Interviewer: We start with an antibody Fv against an Lrp/AsnC family transcriptional regulator from Propioniciclava.

The target sequence is: MERIDEQIIGLLSRDGRMSYTDLGKATGLSTSAAQQRVRRLEQRGVITGYKAIVDPQALGKLLTGFVSVRLRDDMSEDELPELIADLPEVVSCYSMAGLASYLLKVQVESPADLERVLKEIRHRVSVATETQLVLSVPYADRPLV

The starting design is: VH: EVQLLESGGGLVQPGGSLRLSCAASGFLVSGSIMSWVRQAPGKGLEWVSAIVGSRGKIYYADSVKGRFTISRDNSKNTLYLQMNSLRAEDTAVYYCAKWQNNRFYWGQGTLVTVSS VL: DIQMTQSPSSLSASVGDRVTITCRASQSIGIFVNWYQQKPGKAPKLLIYAASNLQSGVPSRFSGSGSGTDFTLTISSLQPEDFATYYCQQFWHTPIVTFGQGTKVEIK

How does it sit on the target?

Designer: Every structure and outcome here comes from computation, not from an assay. HC and LC mark the antibody's heavy and light chains, and numbering is sequential along each chain.

The light chain covers a largely hydrophobic patch. LC I31 and F32 meet target L133, with LC F32 also reaching target L63 and P111, while framework residue LC Y49 rests on target L135. In CDR-L3, LC F91, W92 and H93 gather around the target helix bearing P111, A112 and E115. LC T94 and HC I33 both contact target L62, and HC S54 hydrogen-bonds to target A58.

Interviewer: What does HC S54N do in CDR-H2?

Designer: Predicted binding is essentially unchanged, so the parent sequence, our best design so far, stays as it is. Asparagine keeps the backbone-to-backbone hydrogen bond with target A58 but loses serine's additional bond to that backbone, which suggests the extra bond matters little.

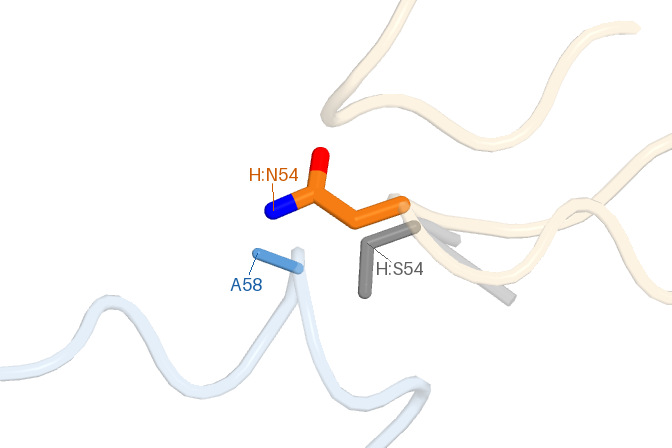
HC S54N beside target A58, with the old side chain gray, the new one orange and the target blue. Each close-up shows one of several predicted models, with close polar atoms joined by dashes; the description keeps to bonds found in a majority of the models.

Interviewer: And HC W99H, in CDR-H3?

Designer: Predicted binding is much weaker. The tryptophan only grazes target Q57 and L62, and with histidine the antibody cannot be placed reliably. Such light contacts do not explain so large a loss.

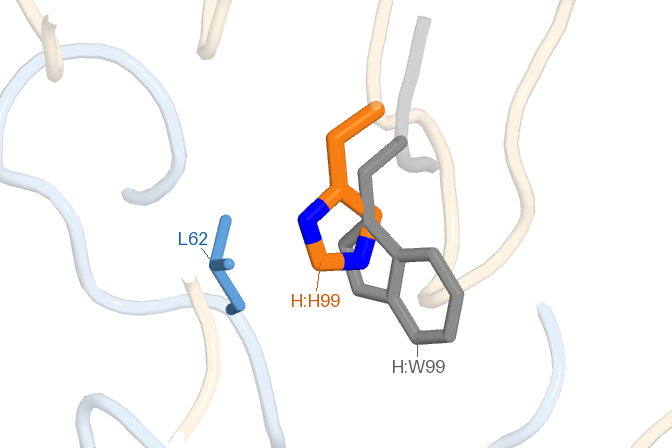
HC W99H with target L62.

Interviewer: How does HC S32Y fare in CDR-H1?

Designer: It is predicted to be very damaging. Serine just brushes target Q57, and the tyrosine design has no dependable binding arrangement. There may be too little room for an aromatic ring, though that is an inference.

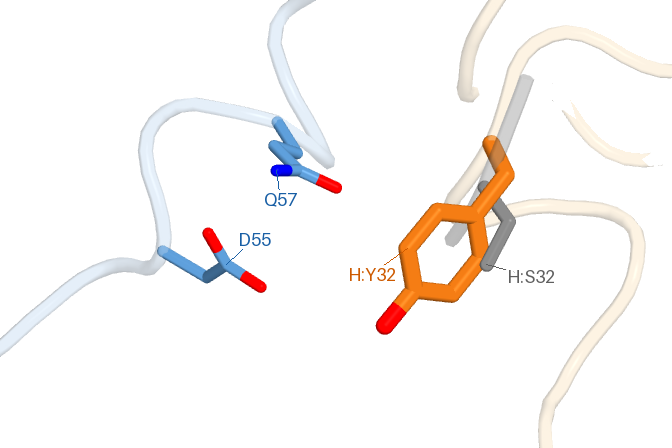
HC S32Y near target D55 and Q57.

Interviewer: What about HC W99S?

Designer: Predicted binding is reduced, though less than with histidine. Serine removes the large ring near target Q57 and L62, but the modelled complex is too uncertain to show what takes its place.

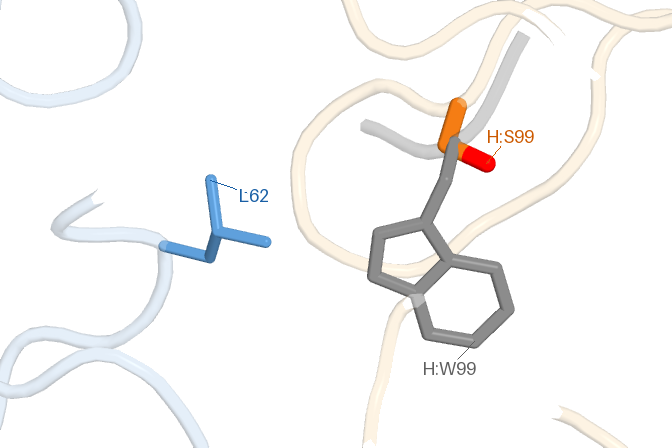
HC W99S alongside target L62.

Interviewer: In CDR-L3, what happens with LC T94W?

Designer: Predicted binding is greatly reduced. Threonine fits against L62 on a target strand, whereas tryptophan leaves the antibody's placement unresolved. Its much larger side chain may crowd this part of the interface.

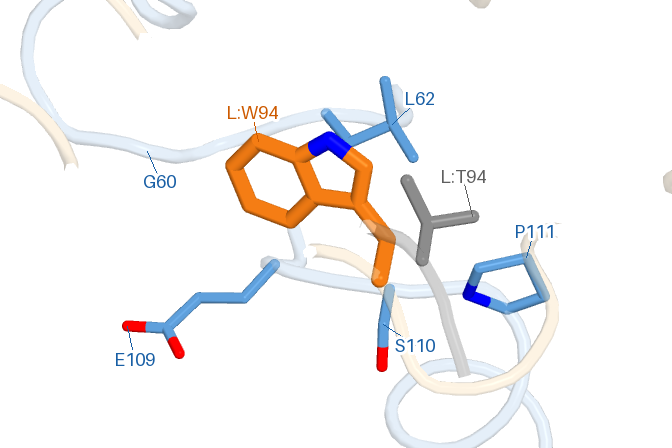
LC T94W among target G60, L62, E109, S110 and P111.

Interviewer: And LC W92Y, in the same loop?

Designer: That mutation is predicted to be damaging. Tryptophan lies across target P111, A112 and E115, and its backbone hydrogen-bonds to that of A112. The tyrosine design gives no trustworthy structure, but a smaller ring plausibly covers less of this helix.

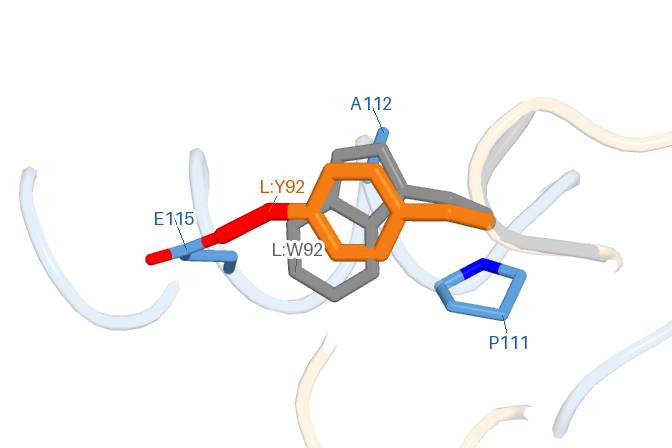
LC W92Y with target P111, A112 and E115.

Interviewer: How does LC W92F compare with the parent sequence?

Designer: Predicted binding is weaker here too, and no clear arrangement replaces tryptophan's contacts with the helix. Phenylalanine lacks tyrosine's hydroxyl, so the likelier shared problem is the loss of the broad indole ring.

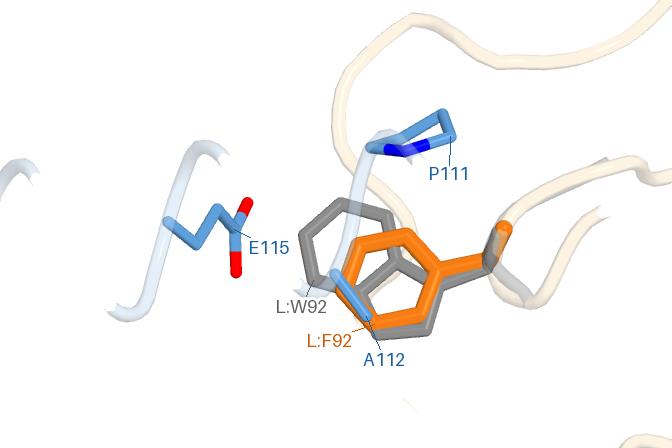
LC W92F beside target P111, A112 and E115.

Interviewer: What comes of HC W99K?

Designer: Predicted binding is far weaker. Lysine puts a positive charge where tryptophan skims target Q57 and L62. Partly burying that charge could be costly, but the complex is too poorly defined to tell.

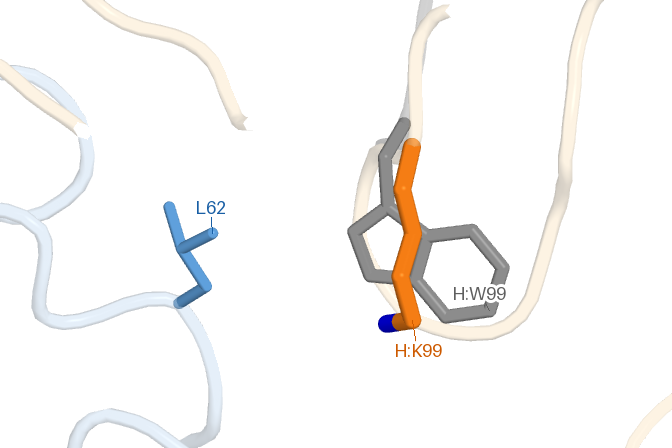
HC W99K near target L62.

Interviewer: And LC T94R?

Designer: It is predicted to be highly damaging. Threonine's fit against target L62 gives way to an uncertain placement. Arginine and tryptophan differ chemically but are both large, which points to limited space at this position.

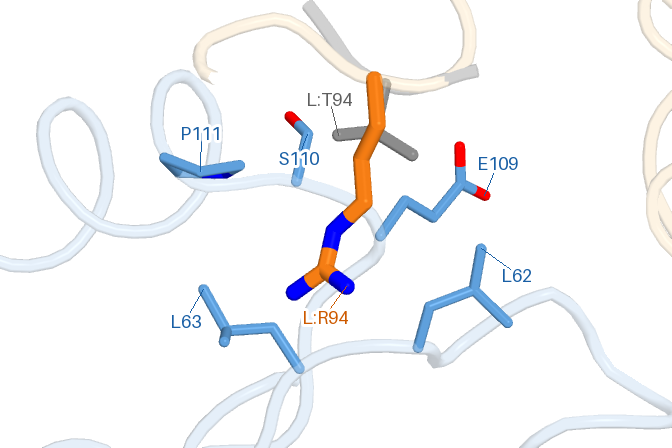
LC T94R among target L62, L63, E109, S110 and P111.

Interviewer: What does HC S54V do?

Designer: Predicted binding is improved, and this design becomes the parent sequence. Valine keeps the backbone-to-backbone bond with target A58 and trades serine's additional hydrogen bond for packing against that residue. Asparagine loses the same bond with no benefit, so the gain probably comes from valine's nonpolar contact with the alanine.

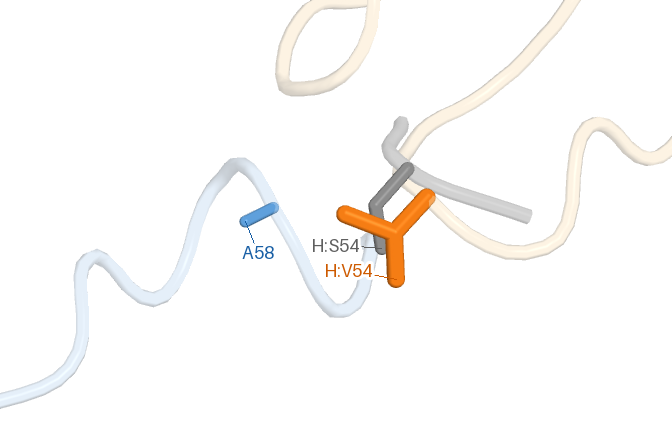
HC S54V beside target A58.

Interviewer: On that parent sequence, what about HC W99N?

Designer: It is predicted to be tolerated, without enough gain to carry forward. Like tryptophan, asparagine hardly reaches target Q57 and L62. Elsewhere, HC R103 gains a hydrogen bond to the backbone of target L135, while packing is lost between HC V54 and target A58 and between LC H93 and target A112. These shifts may cancel out. A large ring is apparently not essential here, though the contacts do not explain why asparagine differs from the other replacements, and the parent sequence differs too.

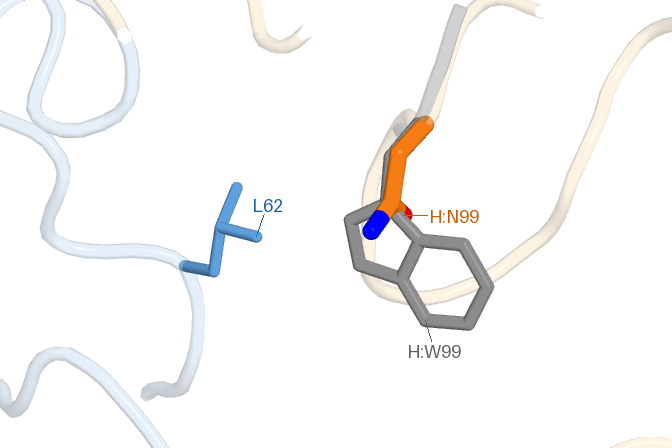
HC W99N with target L62.

Interviewer: How does HC N102F fare, also in CDR-H3?

Designer: Predicted binding is stronger, so the mutation joins HC S54V in the parent sequence. Asparagine makes only glancing contact with target L63, V134 and L135, whereas phenylalanine settles against L63, L133 and L135. A nonpolar ring likely suits this leucine cluster better than a polar amide does. HC Q100 also gains contact with target Q57.

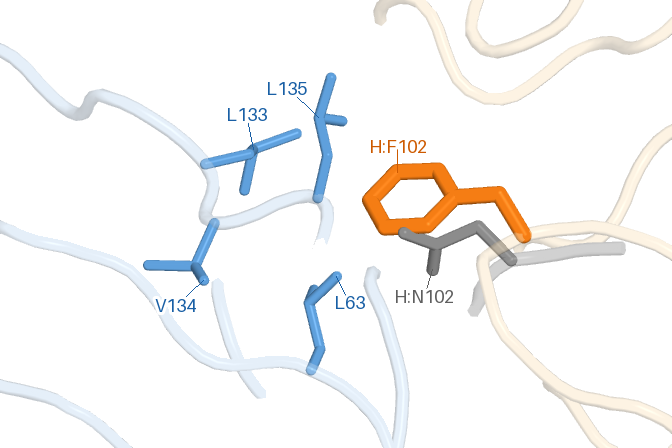
HC N102F with target L63, L133, V134 and L135.

Interviewer: What happens with LC F32R in CDR-L1?

Designer: Predicted binding is sharply reduced. Phenylalanine bridges target L63, P111 and L133, and the arginine design cannot be positioned with confidence. Those nonpolar side chains offer no partner for a charge, which probably accounts for the loss.

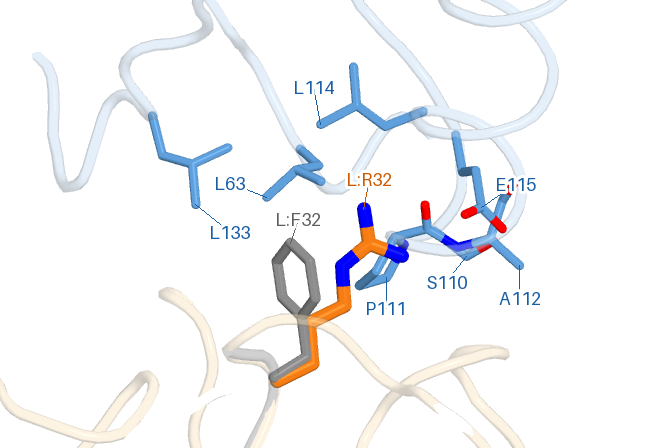
LC F32R overlaid on the parent sequence's pose, with target L63, P111, L133 and nearby residues.

Interviewer: And HC G31W, in CDR-H1?

Designer: Predicted binding is weaker. Glycine lies at the fringe of target Q57 and A58, while tryptophan presses against A58, so the contacts alone do not explain the drop. The loop may depend on glycine's small size or backbone freedom.

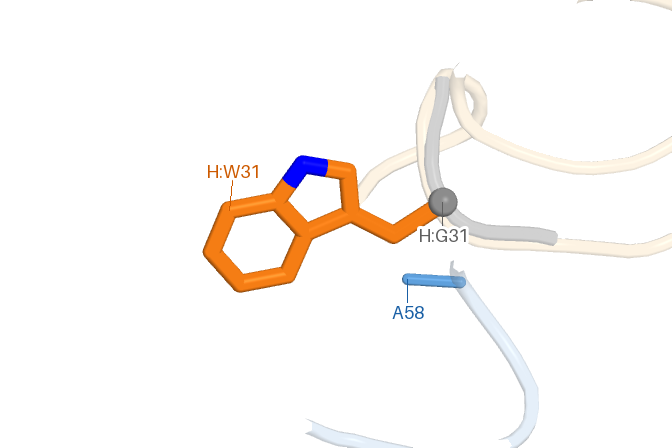
HC G31W beside target A58.

Interviewer: What about HC I33F, in that same loop?

Designer: Predicted binding is about unchanged, and the parent sequence keeps isoleucine. Both side chains rest on target L62. The backbone of HC W99 gains a hydrogen bond to target Q57 as HC Q100 loses its packing there, and LC T94 exchanges contact with target L62 for a hydrogen bond to the backbone of target E109. The trades appear to balance.

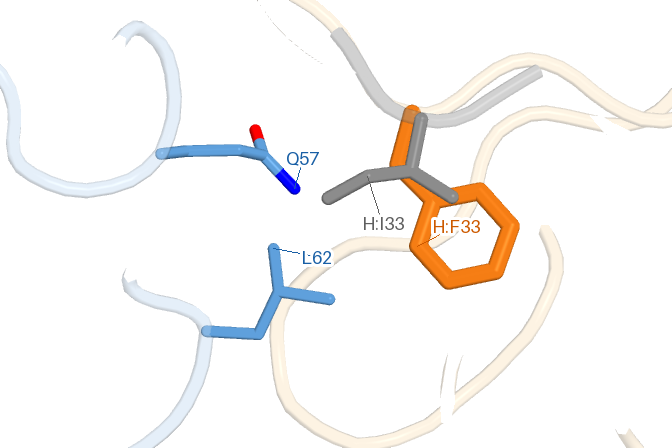
HC I33F with target Q57 and L62.

Interviewer: And HC I33A?

Designer: It is predicted to be advantageous and enters the parent sequence. Alanine still contacts target L62, and HC G31 gains a backbone-to-backbone hydrogen bond with target A58. LC T94 again switches from target L62 to E109, but since that also happens with phenylalanine, it is unlikely to explain the gain alone. The smaller side chain may let CDR-H1 settle closer to the target helix.

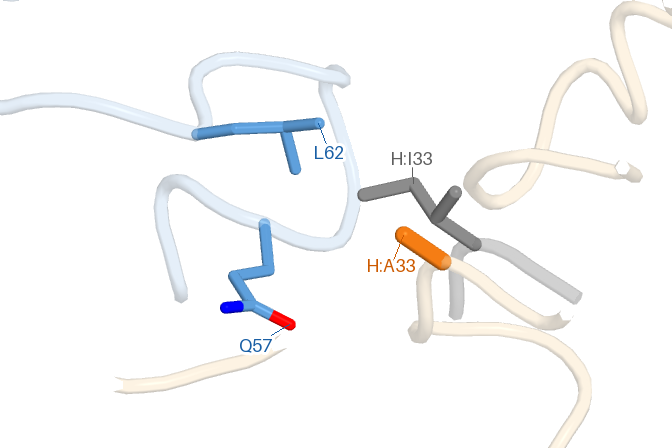
HC I33A near target Q57 and L62.

Interviewer: Which design is best overall?

Designer: The one combining HC I33A, S54V and N102F. Its predicted binding is far stronger than the starting design's, and its interface is modelled with confidence.

Its sequence is: VH: EVQLLESGGGLVQPGGSLRLSCAASGFLVSGSAMSWVRQAPGKGLEWVSAIVGVRGKIYYADSVKGRFTISRDNSKNTLYLQMNSLRAEDTAVYYCAKWQNFRFYWGQGTLVTVSS VL: DIQMTQSPSSLSASVGDRVTITCRASQSIGIFVNWYQQKPGKAPKLLIYAASNLQSGVPSRFSGSGSGTDFTLTISSLQPEDFATYYCQQFWHTPIVTFGQGTKVEIK

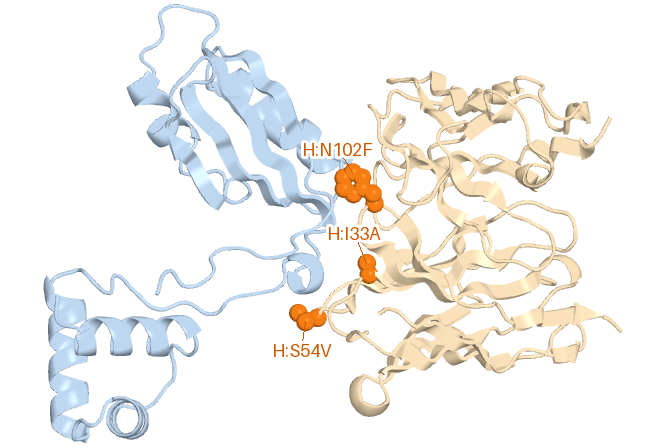
The whole final complex, with the target pale blue, the antibody pale orange and the side chains of HC I33A, S54V and N102F as orange spheres.

Interviewer: So what does this target want from a binder?

Designer: The predictions favor aromatic cover for its hydrophobic patch: HC F102 on target L63, L133 and L135, LC F32 on target P111 and L133, and LC W92 along target P111, A112 and E115, supported by LC Y49, F91 and H93. Around target A58 and L62, they favor compact residues, with HC A33 and V54 supplying nonpolar contact and the backbones of HC G31 and V54 bonding to target A58.

They disfavor bulky side chains at HC G31, HC S32 and LC T94, arginine in place of LC F32, and smaller rings in place of LC W92. They also call for care at HC W99, where only asparagine is tolerated among the replacements considered: a residue that scarcely meets the target is not necessarily free to change.